# Interface substitutions in a nanobody against a bacterial response regulator

The starting design was a 120-residue nanobody (VHH), modelled with all three CDRs against a surface of helices and loops on its target, a bacterial response regulator.

Target sequence: MTANPFVILYVEDNDMIRESFAELLATADRRIVGVADGAGARAALREQHVDLLMTDINLPDGSGLDVAREALQQDPTLPVIVCSGNDLKDVARSLGPTVHPLMKPFDLDELEALIARLAR

Starting design: EVQLLESGGGEVQPGGSLRLSCAASGFTLRRYDMSWYRQAPGKQREWVSEIALVGFLSYAESVKGRFTISRDNAKNTLYLQMSSLRAEDTAVYYCAKIKSRENIREPSHWGQGTLVTVKP

In silico complex, binder last:
Amino acid sequence: MTANPFVILYVEDNDMIRESFAELLATADRRIVGVADGAGARAALREQHVDLLMTDINLPDGSGLDVAREALQQDPTLPVIVCSGNDLKDVARSLGPTVHPLMKPFDLDELEALIARLAR
Amino acid sequence: EVQLLESGGGEVQPGGSLRLSCAASGFTLRRYDMSWYRQAPGKQREWVSEIALVGFLSYAESVKGRFTISRDNAKNTLYLQMSSLRAEDTAVYYCAKIKSRENIREPSHWGQGTLVTVKP
């Protein structure tokens, strides 16, 4: 009997980036739910359990920070990764203790290490 | 151990073509940004082309339209197809594995290089 997978909700508007990272991050124990915008992210959060939220700060329909804020109102312990070309340490800290910035550019090794830390 | 082994260099007439190969071992090429660099005698090593892990291609202005970067993930091999070669393309060509960390992107590993000579 396979245990329930660790579910990552990944919000990224670029199809090529979203599909590549969804493919590369997925494992037997990890499922990636890729969505293109904040509306898709909110729908996914309503429709299923999410163990980690990963979002760009700039989404086509708004701010990924607002999606994160809303998700944390429902589950204050939810791990969140916010991706940006700028240093967001202060903004991430203001959202809560489980929010972590990831500065672009990053490689897959850096992202995997962060996910492993947050999945504890 | 990470190893990169370039091949396919040689002598060619102006206007000719060559295909360079870079066999990678010790890592999965698909998971990293990969680049070609070159170094002409007496010059600094310069960036030529890159394929991002997500698939975006980029080229130095001096080679756009003449060089094509590609990869074969099944063979764990990077390629550089060079056409319309000119005397100024004479150089040792290196492939490089790129690490991206906290807004810094730089080669982490290099091959030993393959010499391309475009005859006068």

None of these binders was made or assayed, and all structures and binding effects are predictions. Residues are numbered sequentially along each chain, not by an antibody convention.

In CDR1, Arg30 formed a salt bridge with target Glu23 and lay against Leu24, Arg31 paired with target Glu112 and lay against Leu108, and Tyr32 hydrogen-bonded to target Asp109. In CDR2, Leu53, Val54 and Phe56 covered a largely hydrophobic helical face made of target Met16, Ile17, Ser20 and Phe21.

CDR3 followed a target strand and the loop after it. Binder Ser100 rested on target Pro105 and Phe106 and shared a main-chain hydrogen bond with Asp107. Binder Asn103 met target Met103, binder Arg105 met target Pro105, and binder Glu102 sat near the like charge of target Glu110.

Each trial applied one or more substitutions to the best binder so far, the incumbent, and was judged against it.

## Trial 1: K99N

Lys99 in CDR3, which only grazed target Asp107, was replaced by asparagine. The variant was predicted to be the weaker binder and was set aside. Asn99 made the same marginal contact, so direct interactions did not explain the loss. Lysine may have offered longer-range attraction to this acidic stretch.

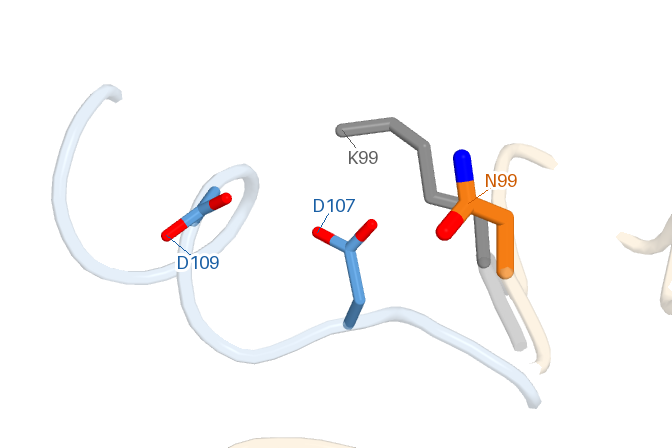
K99N beside target Asp107 and Asp109, with the old side chain in gray, the new one in orange and target residues in blue. Here and below, any dashes link polar atoms that lie close in one sampled model; the text counts only contacts that most of the models share.

## Trial 2: R30F/N103L

Phenylalanine replaced binder Arg30, which engaged target Glu23 and Leu24, and leucine replaced binder Asn103, which touched target Met103. The pair strongly disfavored predicted binding and was dropped. No reliable pose emerged. Losing the salt bridge was a plausible cause, but the two effects could not be separated.

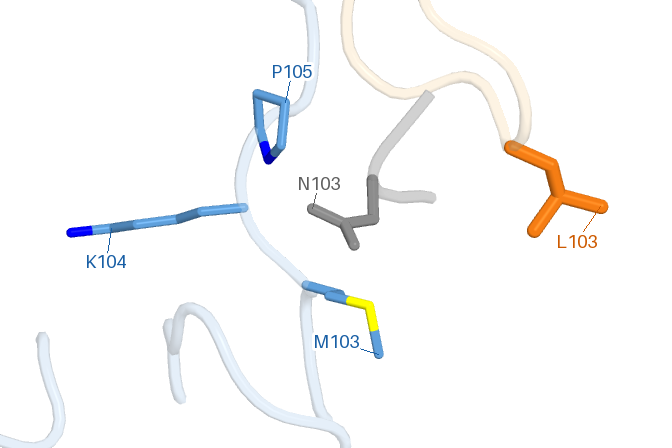
N103L, with the variant laid onto the earlier design's pose, near target Met103, Lys104 and Pro105.

## Trial 3: R31W

Binder Arg31, the partner of target Leu108 and Glu112, became tryptophan. The model estimated that this greatly diminished binding, and arginine stayed. The variant could not be placed with confidence. Arginine offers both an aliphatic stem for the leucine and a charged tip for the glutamate, a combination that a bulky neutral ring probably could not replace.

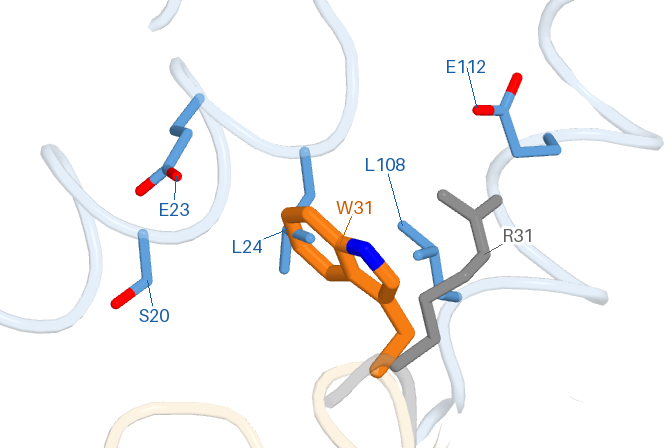
R31W superimposed on the earlier design's pose, with target Leu24, Leu108 and Glu112 among the residues drawn.

## Trial 4: L53F

Leu53 in CDR2, which contacted target Phe21, was changed to phenylalanine. The nanobody ended up a stronger predicted binder and became the incumbent. Phe53 kept target Phe21 and also reached Leu24 and Leu108, although binder Ser100 lost contact with target Pro105. The larger ring apparently filled a hydrophobic space between two helices that leucine had left partly empty.

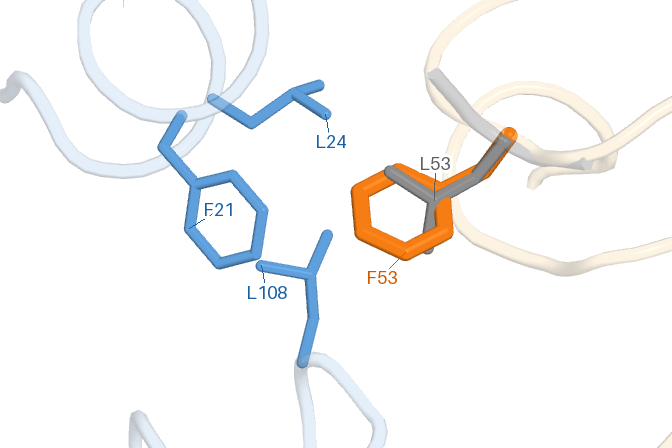
L53F among target Phe21, Leu24 and Leu108.

## Trial 5: S100L/N103Y

Binder Ser100, bonded through its backbone to target Asp107, became leucine, while binder Asn103, against target Met103, became tyrosine. The variant was computed to be neither clearly stronger nor weaker, so the incumbent stood. Leu100 lay against target Pro105, Phe106 and Asp107, and Tyr103 still touched target Met103. However, the backbone hydrogen bond disappeared, as did the contact between binder Arg105 and target Pro105. Gains and losses may have cancelled.

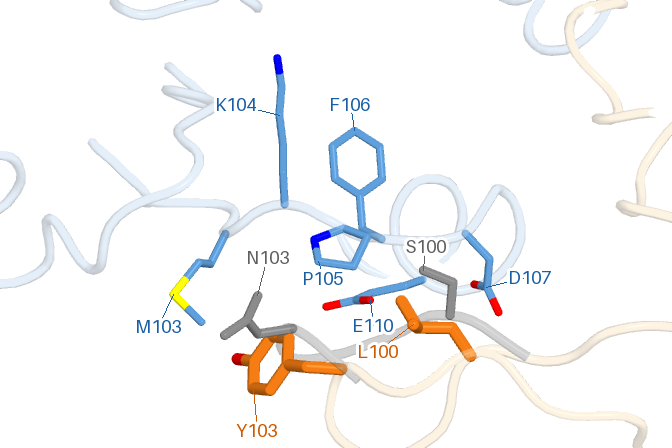
S100L/N103Y alongside target Met103 through Asp107 and Glu110.

## Trial 6: G55F

Gly55 in CDR2, in faint contact with target Met16, was replaced by phenylalanine. The substitution heavily disfavored modelled binding and was rejected. There was no dependable pose to inspect. The position may lack room for a ring, or the loop may need a backbone conformation that glycine adopts most easily.

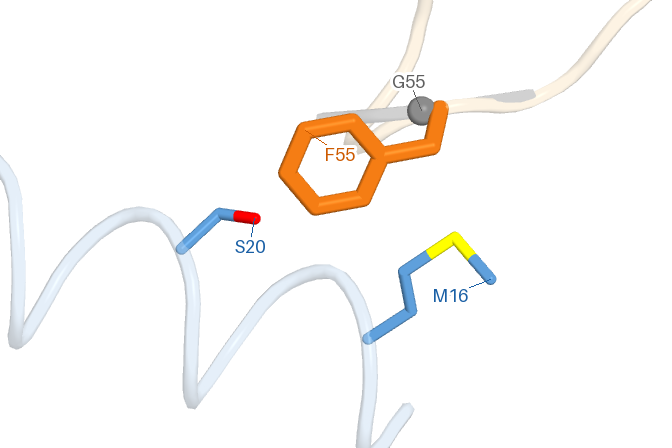
G55F laid onto the earlier design's pose, near target Met16 and Ser20.

## Trial 7: V54Q

Glutamine replaced binder Val54, which nestled against target Ile17, Ser20 and Phe21 and made a backbone hydrogen bond to Ser20. Estimated binding fell sharply, and valine was retained. The geometry of the complex became uncertain. A longer, polar side chain was probably ill suited to a snug, mostly nonpolar site, where an amide would shed water and find few partners.

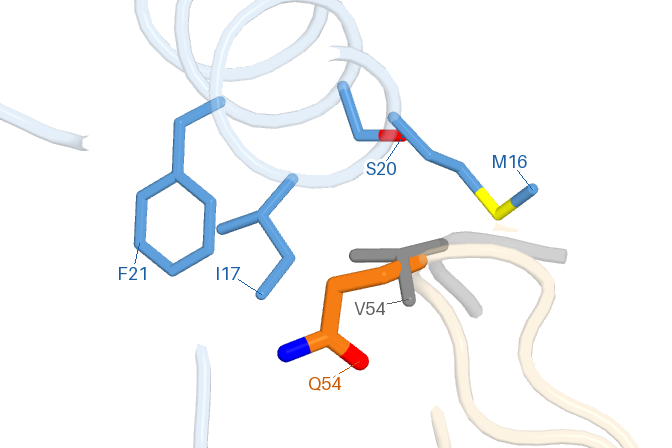
V54Q with target Met16, Ile17, Ser20 and Phe21.

## Trial 8: G55Y

Binder Gly55, at the edge of target Met16, was changed to tyrosine. This left a far weaker predicted binder, which was discarded. As with phenylalanine, no trustworthy pose was obtained. The added hydroxyl brought no rescue, suggesting that the difficulty lay in aromatic bulk or in the loss of glycine itself.

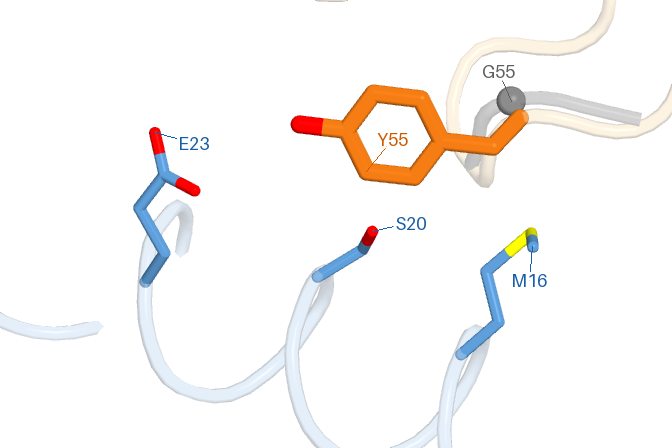
G55Y overlaid on the earlier design's pose, near target Met16, Ser20 and Glu23.

## Trial 9: Y32F/F53L

Binder Tyr32, which touched and hydrogen-bonded to target Asp109, became phenylalanine, and binder Phe53, spanning target Phe21, Leu24 and Leu108, reverted to leucine. The variant was predicted to be much the weaker binder and was not kept. It had no well-defined placement. Removing a hydrogen-bond donor probably compounded the return to leucine, which trial 4 had already ranked below phenylalanine.

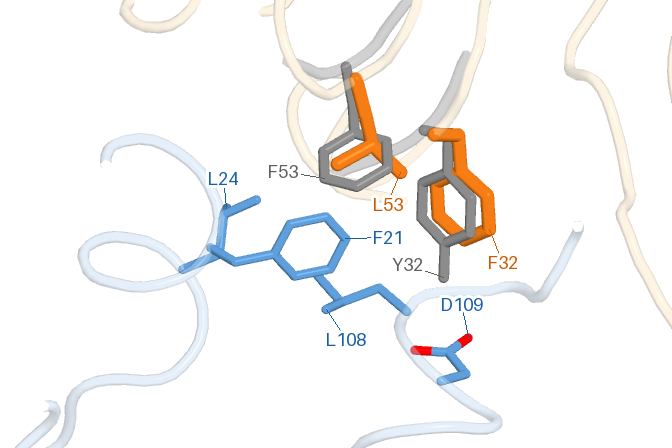
Y32F/F53L with target Phe21, Leu24, Leu108 and Asp109.

## Trial 10: R31K/Y32F

In CDR1, lysine replaced Arg31, which engaged target Leu108 and Glu112, and phenylalanine replaced Tyr32, the donor to target Asp109. Together they disfavored computed binding, and the incumbent remained. Lys31 still lay against target Leu108 and Phe32 against target Asp109, but the salt bridge and hydrogen bond were gone. Binder Val54 also lost target Phe21. The polar interactions probably mattered, although their separate contributions were unresolved. Keeping a positive charge had not been enough to keep the salt bridge.

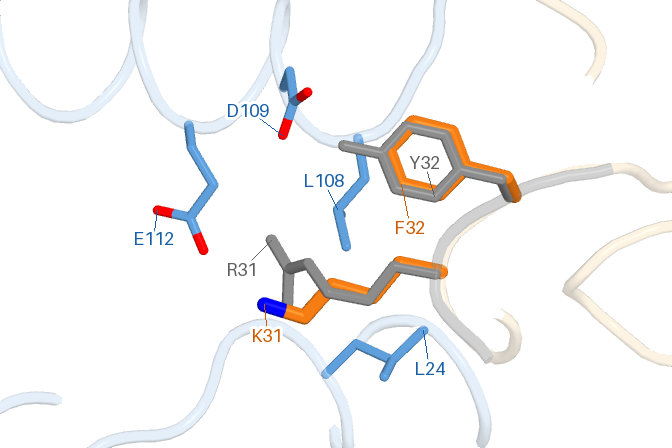
R31K/Y32F with target Leu24, Leu108, Asp109 and Glu112.

## Trial 11: R101S

Arg101 in CDR3, which leaned on target Glu110, was shortened to serine. The model estimated that this boosted binding, and R101S joined L53F in the incumbent. Ser101 only brushed target Pro105 and Glu110, so its contacts did not account for the gain. Arginine had formed no salt bridge here, and a small residue may have let the loop settle more easily.

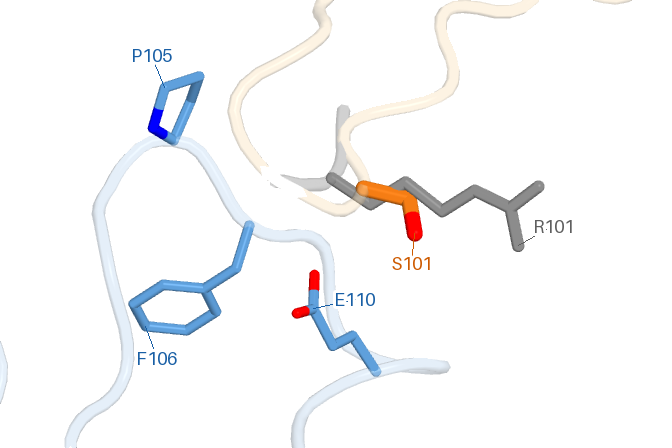
R101S near target Pro105, Phe106 and Glu110.

## Trial 12: N103I

Binder Asn103, still against target Met103, was changed to isoleucine. The resulting nanobody was expected to bind more weakly and was not carried forward. Ile103 made no persistent contact with the target. Although a hydrophobic residue might seem a match for methionine, its β-branching may have constrained the loop unfavorably.

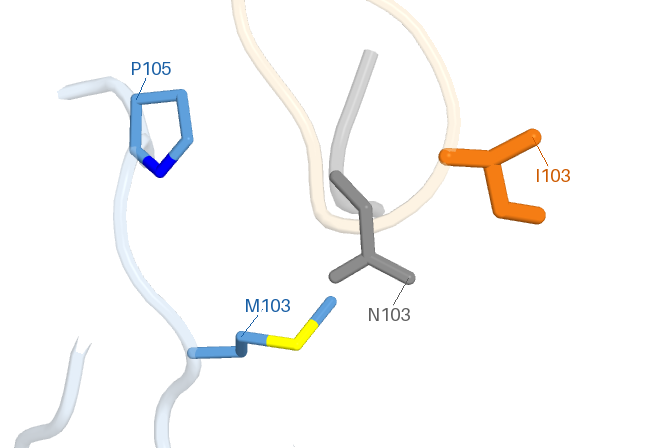
N103I near target Met103 and Pro105.

## Trial 13: E102N/N103G

Binder Glu102, marginally touching target Glu110, became asparagine, and binder Asn103, against target Met103, became glycine. The variant was the stronger binder in the prediction, and both substitutions entered the incumbent. Asn102 made a backbone hydrogen bond to target Glu110, while Gly103 bonded main chain to main chain with target Pro105. Removing a like charge and freeing the backbone may each have allowed a closer approach, but neither was tested alone.

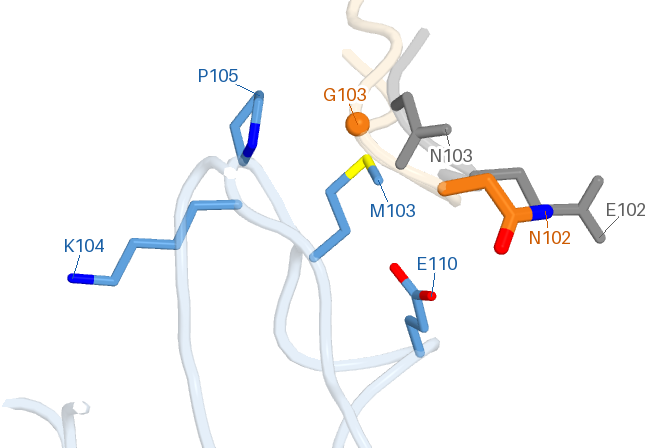
E102N/N103G with target Met103, Lys104, Pro105 and Glu110.

## Trial 14: R105K

Arg105 in CDR3, which rested on target Pro105, was replaced by lysine. The substitution favored modelled binding and was adopted. Lys105 scarcely reached the proline, leaving the gain unexplained by contacts. Lysine preserved the charge with a smaller end group, which the remodelled loop may have accommodated better.

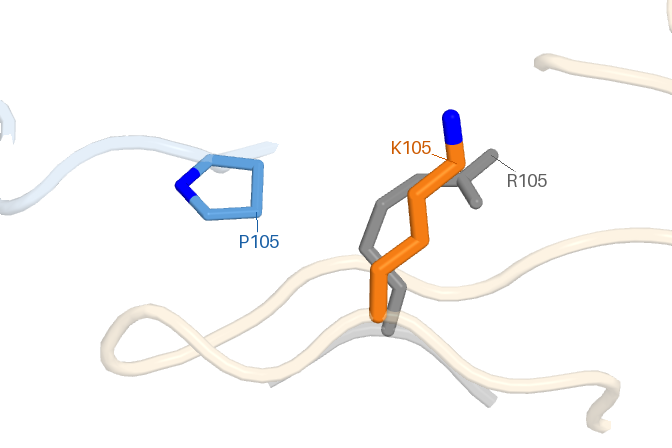
R105K beside target Pro105.

## Trial 15: F53W

Binder Phe53, seated among target Phe21, Leu24 and Leu108, was enlarged to tryptophan. Binding was estimated to diminish, so phenylalanine stayed. Trp53 kept those partners and added target Ser20, but binder Val54 lost its contact with target Phe21. Taken with the leucine result, this suggested an optimal size, beyond which the side chain crowded its neighbor.

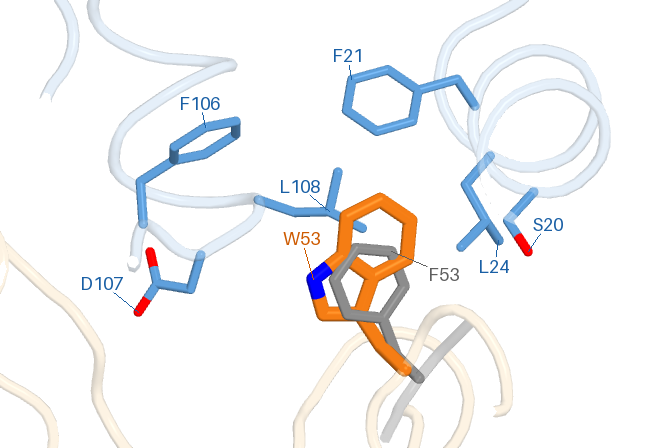
F53W amid target residues including Ser20, Phe21, Leu24 and Leu108.

## Trial 16: F56R

Phe56 in CDR2, which covered target Met16 and Ile17, became arginine. The nanobody ended up a weaker predicted binder, and the incumbent was unchanged. Arg56 made only glancing contact with either residue. A flexible, charged side chain was probably a poorer cover for this nonpolar patch than a flat aromatic ring.

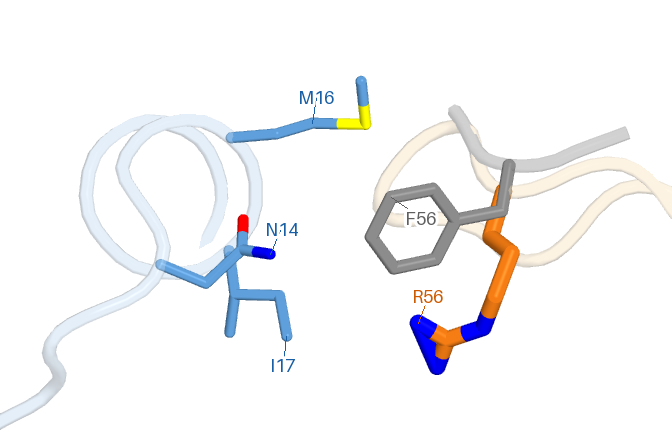
F56R near target Asn14, Met16 and Ile17.

## Trial 17: K99R

Binder Lys99, just within reach of target Asp107, was changed to arginine. The variant was predicted to bind about as well as the incumbent, and lysine was kept. Arg99 likewise only skimmed the aspartate. Since asparagine had fared worse, positive charge may have mattered more here than side-chain shape.

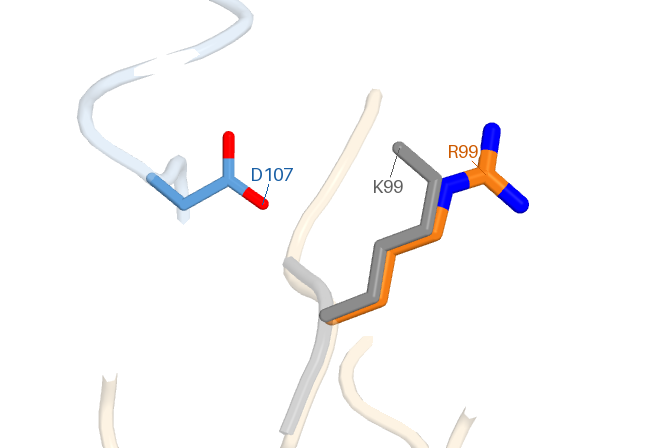
K99R beside target Asp107.

## Final design: L53F/R101S/E102N/N103G/R105K

The best design overall was the incumbent established in trial 14. It ranked far above the start in predicted binding, and its interface was modelled with confidence.

Final design: EVQLLESGGGEVQPGGSLRLSCAASGFTLRRYDMSWYRQAPGKQREWVSEIAFVGFLSYAESVKGRFTISRDNAKNTLYLQMSSLRAEDTAVYYCAKIKSSNGIKEPSHWGQGTLVTVKP

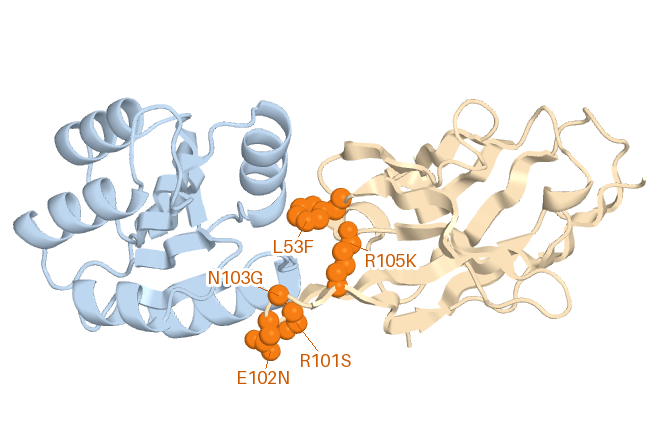
The whole final complex, with the target in pale blue, the binder in pale orange and side chains that differ from the start as orange spheres.

## What the predictions favor against this target

The predictions favored a closely fitted hydrophobic CDR2. Binder Phe53 spanned target Phe21, Leu24 and Leu108, outperforming both leucine and tryptophan. Compact Val54 suited target Ile17, Ser20 and Phe21, and aromatic Phe56 suited target Met16 and Ile17. Between these binder residues, Gly55 was preferred to either ring tried.

In CDR1, they favored specific partners for the target's acidic side chains: binder Arg30 for Glu23, binder Arg31 for Glu112 and binder Tyr32 for Asp109. Only Arg31 was varied alone, so the evidence for the other two was less direct.

In CDR3, they favored main-chain hydrogen bonding, from binder Ser100, Asn102 and Gly103 to target Asp107, Glu110 and Pro105 respectively. The best loop was uncharged from binder positions 100 to 103, with a small side chain at 101, a positive one at 99 and lysine at 105.

The binder changes to avoid, on these predictions, were a polar or charged residue at 54 or 56, an aromatic ring at 55, tryptophan at 31 or 53, isoleucine at 103, loss of the charge at 99, and combinations that removed the salt bridges or hydrogen bonds of CDR1.